User: The target is a DUF2642 domain-containing protein from Lacticaseibacillus: MAQRPEEITNLLQDALHTQHEVAINTIDRHRLKGRVVDIEAATVKPYNERGVITVATGRGAKRIQAYAISQIKYN

The starting binder is a nanobody, numbered sequentially along its chain: QVQLQESGGGLVQAGGSLRLSCAASGSTSGIFLMGWYRQAPGKEREFVATISRGGSTYYADSVKGRFTISRDNAKNTVYLQMNSLKPEDTAVYYCAVGALGPDNPPEIYTYWGQGTQVTVSS

This is the structural model for those sequences.
């Protein structure tokens, strides 16, 4: 079941700000576990902007395009 | 080692406004998240608002539309503009920051201020 984009966005924001650990699945079927430490919006362009998500994982910090996330859940 | 200093609390009538400030000093380069929490007497500390280094903001439902968080990255200072204050906003407001340590994998540290009292009278 695909998670709705709005739910993914809301959960990313909540996870960043509560610092709860998350599990993230990407559209190319990779999985990450960690804490969201930044959500970057493009500073100039309106509503077609892609966000970049930084996740601190056990293997270091990973930067992920927001559009690449198929599922996020609390771990 | 991050030190936090809050200011701007006080007594205000319902419907009024206050602006809180919190300046971070010390080892500030790893700060990725700055925010505000509050605690009323006899209650658990609750989330109010946070802002990331990238500018992403998040608010508790109870303050959305009334409170605005902002930050000045050059000054390592976070602000909370509180409008349309209600008696239930009465609490000690704490500044908090999340910071990444220098190691790989980085550890996450949380630093807290001493708090500033906000009292909203009816």
């Amino acid at each position: 079941m695909a998670q709705r984009p709005e739910e993914i966005t809301n959960l990313l924001q909540d996870a960043l700000h509560t610092q709860h650990e998350v599990a993230i699945n990407t559209i190319d079927r990779h999985r990450l576990k960690g804490r969201v430490v930044d959500i970057e919006a493009a500073t100039v362009k309106p509503y077609n902007e892609r966000g970049v998500i930084t996740v601190a994982t056990g293997r270091g910090a990973k930067r992920i395009q927001a559009y690449a996330i198929s599922q996020i859940k609390y771990n | 080692q991050v030190q936090l200093q809050e200011s701007g609390g006080g007594l205000v009538q319902a419907g009024g406004s206050l602006r809180l400030s919190c300046a971070a000093s010390g080892s500030t380069s790893g700060i990725f998240l700055m925010g505000w929490y509050r605690q009323a007497p006899g209650k658990e500390r609750e989330f109010v608002a946070t802002i990331s280094r990238g500018g992403s903001t998040y608010y508790a439902d109870s303050v959305k539309g009334r409170f605005t968080i902002s930050r000045d990255n050059a000054k390592n200072t976070v602000y909370l503009q509180m409008n349309s204050l209600k008696p239930e906003d009465t609490a000690v407001y704490y500044c908090a920051v999340g910071a990444l340590g220098p190691d790989n994998p980085p550890e996450i540290y949380t630093y807290w201020g001493q708090g500033t009292q906000v009292t909203v009278s009816s």

Expert: Every structure here, and every gain, loss or tie in binding, is computed rather than measured.

User: The first candidate is F32Q, in CDR1, where F32 rests against target Q19 and V37. Keep, cut, or indifferent?

Expert: Cut; predicted binding worsens. No reliable pose emerges. Polar glutamine probably covers the hydrophobic target V37 less well than phenylalanine does.

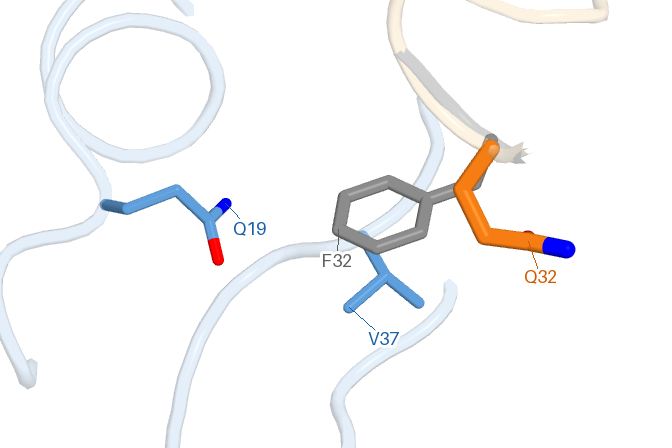
F32Q overlaid on the starting pose near target Q19 and V37, with the old side chain gray, the new one orange and target residues blue. These views use one predicted model apiece and draw its polar contacts as dashes; only those that persist from model to model count as bonds in the text.

User: Next come L33A, I51V and T57S. Binder L33 packs against target L16 and H17. In CDR2, I51 grazes target H17, and T57 grazes target Q13 and H17. What is the expected effect?

Expert: They are expected to diminish binding, and the pose is uncertain. All three shrink side chains facing the target's helix, which may loosen the fit, though their effects cannot be separated.

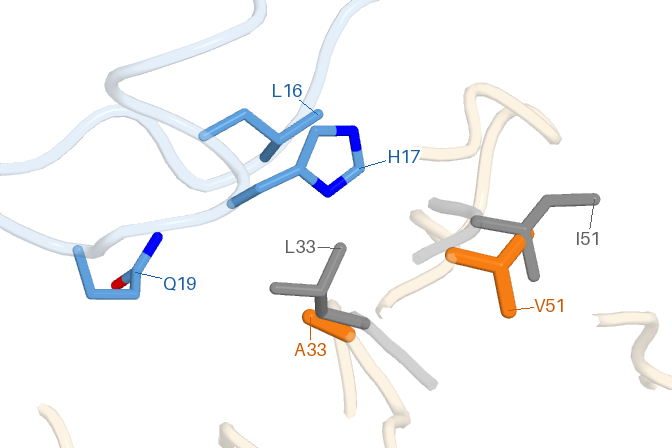
L33A and I51V near target L16, H17 and Q19.

User: Consider F32L, T50F and I51L. Binder F32 contacts target Q19 and V37, T50 hydrogen-bonds to target H17, and I51 brushes that histidine. Stronger or weaker than the start?

Expert: Weaker, by prediction, with no dependable pose. A bulky phenylalanine at binder position 50 could crowd target H17, but either leucine might also contribute.

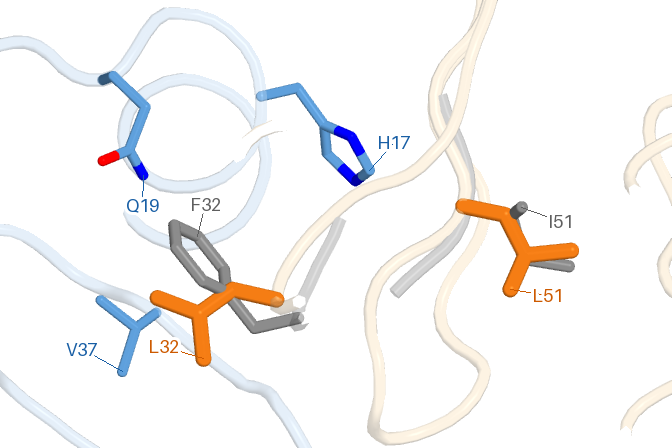
F32L and I51L overlaid on the starting pose, near target H17, Q19 and V37.

User: Give me a call on G54S, in CDR2. The glycine's backbone hydrogen-bonds to target D38.

Expert: Keep; modelled binding improves, making this the current lead. The serine only skims target I39, and the backbone bond is no longer seen, so the contacts don't explain the gain. Serine may steady the loop, being less flexible than glycine.

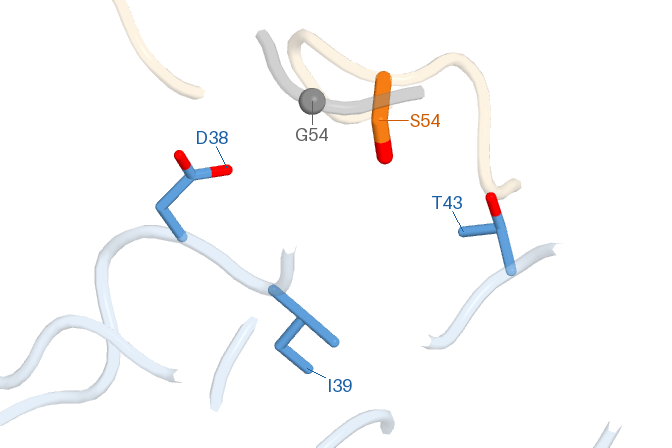
G54S beside target D38, I39 and T43.

User: What should I expect from P106L? This CDR3 proline lies against target G60.

Expert: Reduced binding is expected, and no trustworthy pose is found. Proline restricts the backbone, and with these neighboring residues the loop may need that restraint.

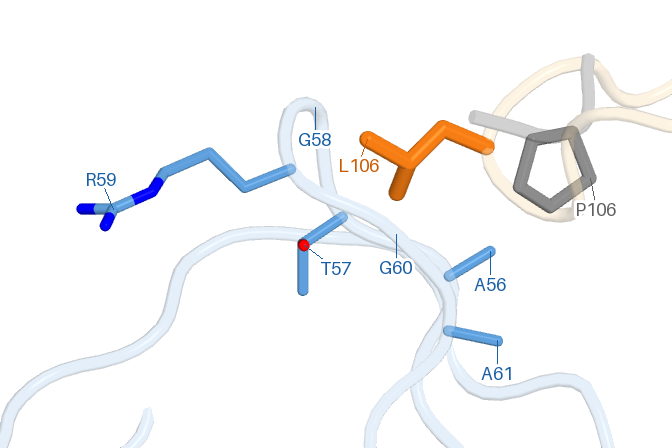
P106L overlaid on the earlier pose, by the target stretch from A56 to A61.

User: Binder S56, in CDR2, hydrogen-bonds to target Q13 and H17. Is S56W stronger or weaker than the current lead?

Expert: It is predicted to be weaker. Tryptophan packs against target Q13, L16, I39 and A41. Binder L33 moves from target H17 to L16, F47 meets target H17, and S52 bonds to target D38. However, the serine's hydrogen bonds disappear, as do those from binder T50 to target H17 and binder Y58 to target D14. In this setting, the added packing may not repay those losses.

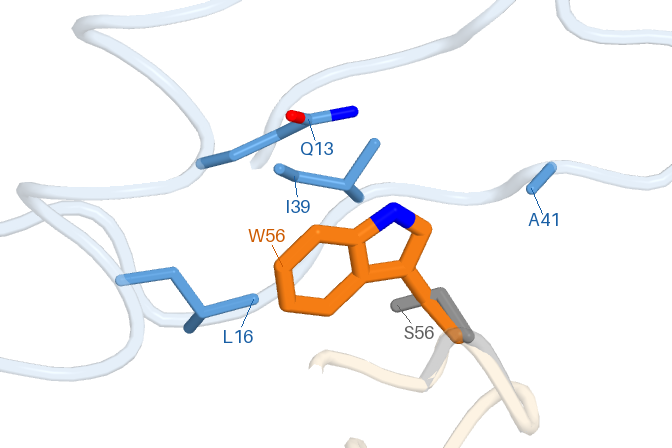
S56W near target Q13, L16, I39 and A41, with the old binder overlaid on the new pose.

User: Now S52R, Y58I and L100H. Binder S52 lightly touches target L16 and H17, Y58 bonds to target D14 and leans on H17, and L100 sits against target V37. Keep or cut?

Expert: Cut; computed binding worsens sharply, and the pose is unresolved. Arginine may be too large for its spot, and histidine makes a hydrophobic contact more polar, but no single cause is isolated.

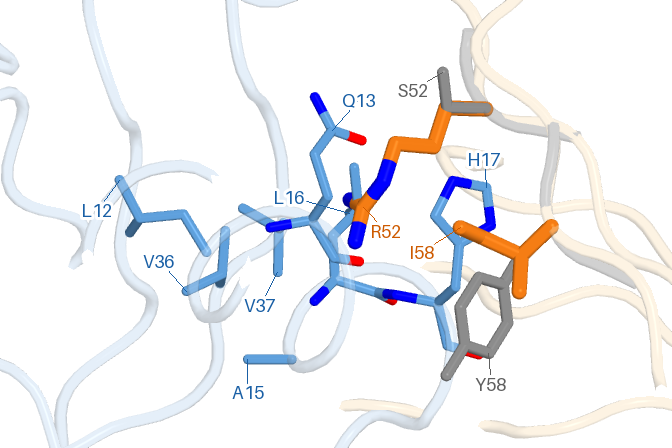
Y58I and S52R overlaid on the earlier pose, near target Q13, L16 and H17.

User: How are L33M, S54K and P105L expected to affect binding? Binder L33 contacts target H17, S54 skims target I39, and P105 lies on target G58.

Expert: They should diminish it greatly, according to the prediction, which offers no firm pose. Two longer side chains and a lost proline could disturb all three binding loops at once.

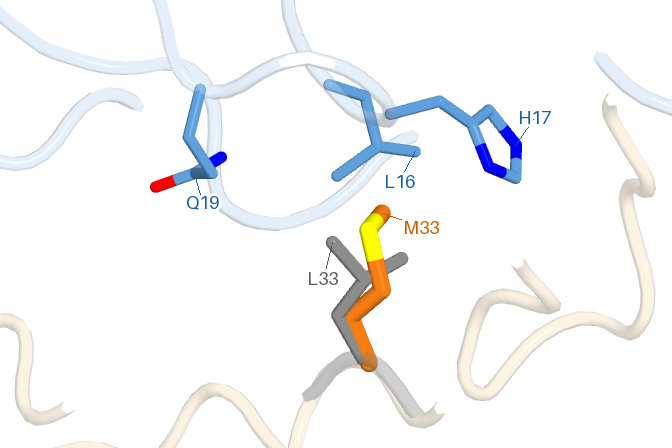
L33M overlaid on the earlier pose, near target L16, H17 and Q19.

User: Take S52T, S54T and S56Q, all in CDR2. Binder S52 grazes target L16 and H17, S54 grazes target I39, and S56 bonds to target Q13 and H17. Stronger or weaker?

Expert: Much weaker in the model, with no convincing placement. All three stay polar but grow, so the loop may not accommodate them together.

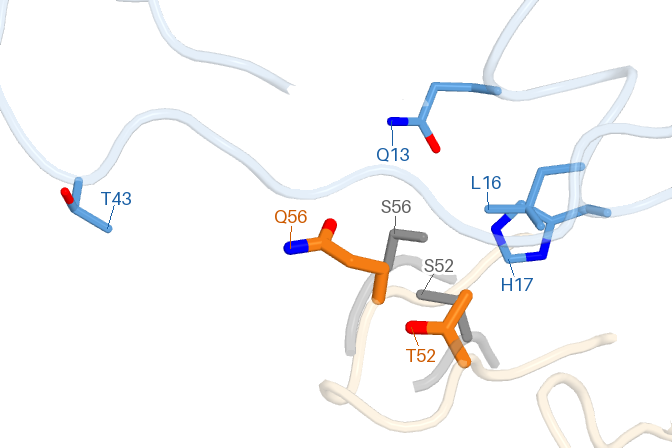
S56Q and S52T near target Q13, L16, H17 and T43.

User: What is the call on S54D, Y58F and I108W? Binder S54 brushes target I39, Y58 bonds to target D14 and contacts H17, and I108 packs against target R35 and V37.

Expert: Cut; predicted binding falls steeply, and the pose is unreliable. Aspartate could be repelled by the nearby target D38 and E40, and tryptophan could crowd the target's strand. Neither idea is tested alone.

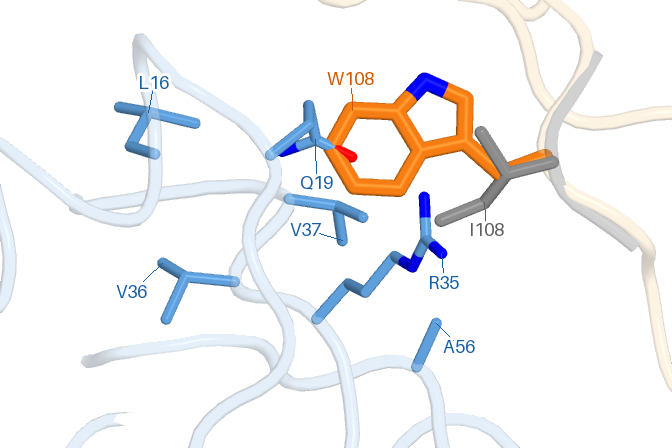
I108W overlaid on the earlier pose, near target R35, V36 and V37.

User: What is the expected effect of P106F, replacing the proline that contacts target G60?

Expert: It is expected to lower binding, again without a dependable pose. Like leucine, phenylalanine may cost the loop useful rigidity in this background.

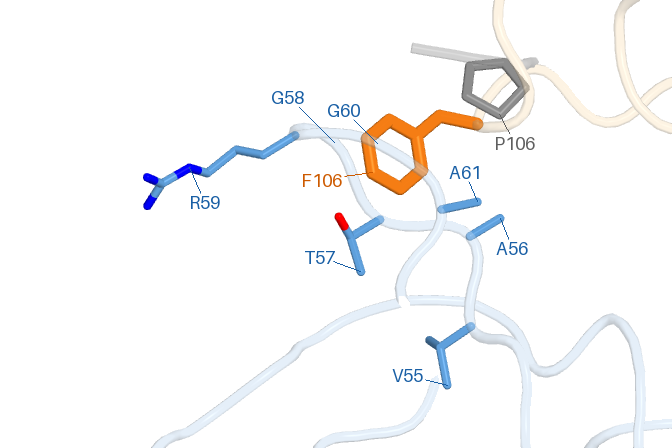
P106F overlaid on the earlier pose, by target residues V55 to A61.

User: Binder G98, in CDR3, has no consistent contact with the target. Is G98R stronger or weaker than the current lead?

Expert: Much stronger by prediction, and it becomes the current lead. Arginine packs against target Q19. Binder F32 gains contact with target L16, while T50 stops packing against target H17. The long side chain probably bridges a gap that glycine leaves empty, and may also firm up the loop.

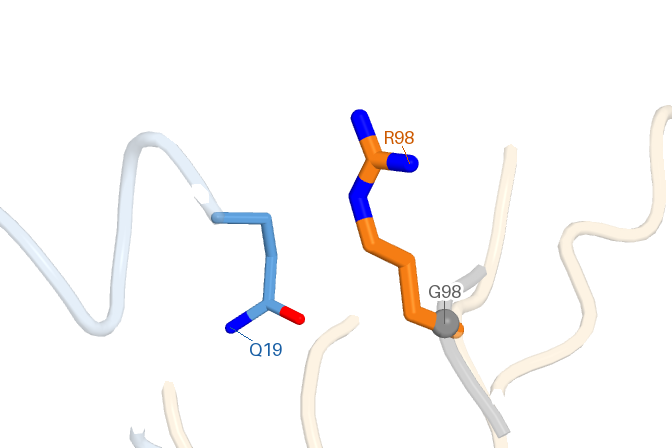
G98R beside target Q19.

User: Binder L100 rests on target V37. Is L100I a keep, a cut, or indifferent?

Expert: Indifferent; modelled binding is about flat, so the current lead stays. Isoleucine only grazes target V37 and A56, while binder P106 gains contact with target A56. These small changes in hydrophobic packing may offset each other.

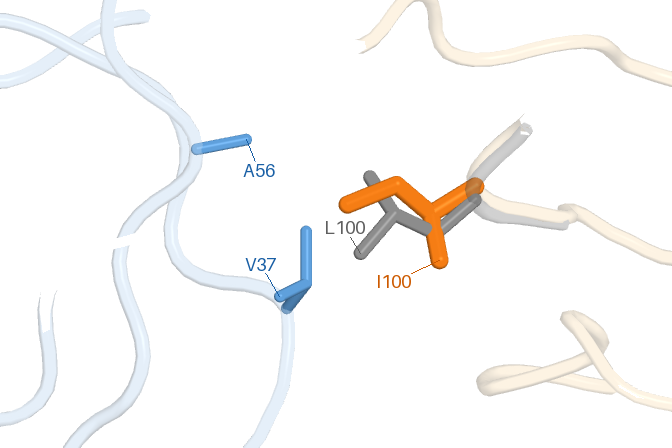
L100I near target V37 and A56.

User: What do you expect from S56W, Y58K and P106L together? Binder S56 bonds to target Q13 and H17, Y58 bonds to target D14 and packs against it and H17, and P106 touches target G60.

Expert: They are expected to enhance binding, and this candidate becomes the current lead. The pose shifts. Binder W56 packs against target Q13, L16 and I39, and K58 against target H17. Binder L106 makes a backbone hydrogen bond to target R35 and contacts target T57 and G58.

Elsewhere, binder L33 trades target H17 for L16, F47 reaches target H17, and S52 bonds to target D38. Binder F32 loses target L16, and T50 loses its bond to target H17.

S56W and P106L each fare worse alone in an earlier background, so the shifted pose may be what lets them fit. Y58K is never tried alone and R98 is now present, so no one substitution earns the credit.

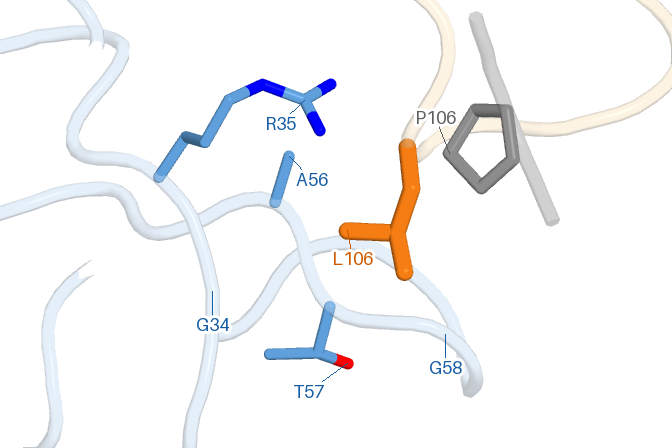
P106L near target R35, T57 and G58, with the old binder overlaid on the new pose.

User: Next are L33I, W56R and L100P. Binder L33 contacts target L16, W56 covers target Q13, L16 and I39, and L100 touches target A56. Stronger or weaker?

Expert: Far weaker, as computed, with no credible pose. Arginine puts a charge on a largely hydrophobic patch, and proline may distort CDR3, though the blame cannot be apportioned.

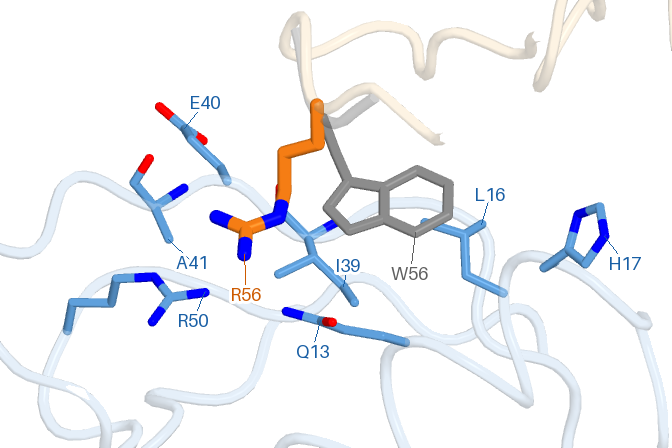
W56R overlaid on the earlier pose, near target Q13, L16 and I39.

User: Give me a call on F32I. The phenylalanine packs against target Q19 and V37.

Expert: Indifferent; predicted binding is roughly unchanged, and F32 stays. Isoleucine keeps both contacts, though binder L100 loses target A56. Given the result with glutamine, hydrophobic character seems to matter more here than an aromatic ring.

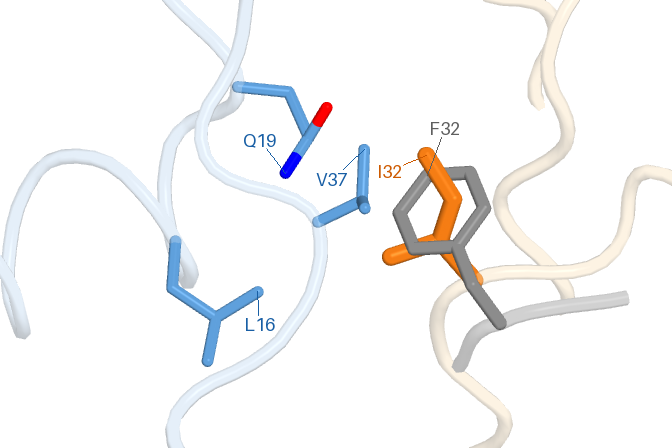
F32I near target L16, Q19 and V37.

User: Which design is best overall?

Expert: The one carrying G54S, S56W, Y58K, G98R and P106L. Its modelled interface is confident, and it is predicted to bind far better than the start.

Its sequence is: QVQLQESGGGLVQAGGSLRLSCAASGSTSGIFLMGWYRQAPGKEREFVATISRSGWTKYADSVKGRFTISRDNAKNTVYLQMNSLKPEDTAVYYCAVRALGPDNPLEIYTYWGQGTQVTVSS

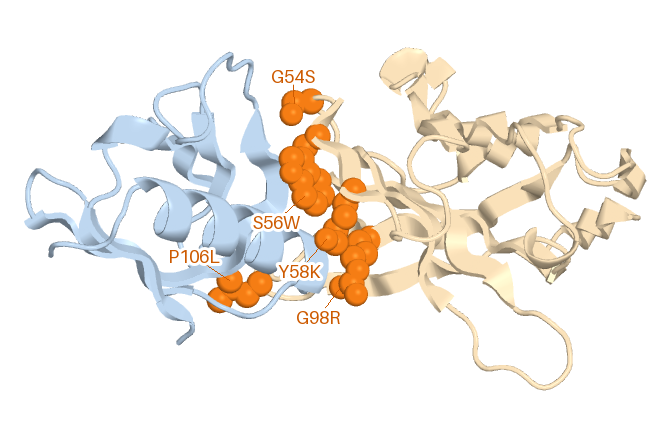
The final complex, with the target pale blue, the binder pale orange and side chains that differ from the start as orange spheres.

User: What does this target want from a binder?

Expert: The predictions favor hydrophobic cover for the target's helix and neighboring strands. Binder position 32 takes phenylalanine or isoleucine against target Q19 and V37, L33 meets target L16, and W56 spans target Q13, L16 and I39. Binder F47 and K58 pack against target H17.

They also favor small polar residues facing target D38. In the final model, binder S52 and S54 both hydrogen-bond to it, and S54 also bonds to the backbone of target I39 and contacts target E40.

In CDR3, R98 against target Q19 gives the largest predicted gain from a single substitution. Aliphatic residues complete the interface, with binder L100 on target A56, I108 on target R35, and L106 on target T57 and G58 while its backbone bonds to target R35.

The predictions disfavor glutamine at binder position 32, and support W56 and L106 only together, alongside K58 and R98. Larger or charged residues at binder positions 52 and 54, and replacements for L33, also look best avoided, although that evidence comes only from combined substitutions.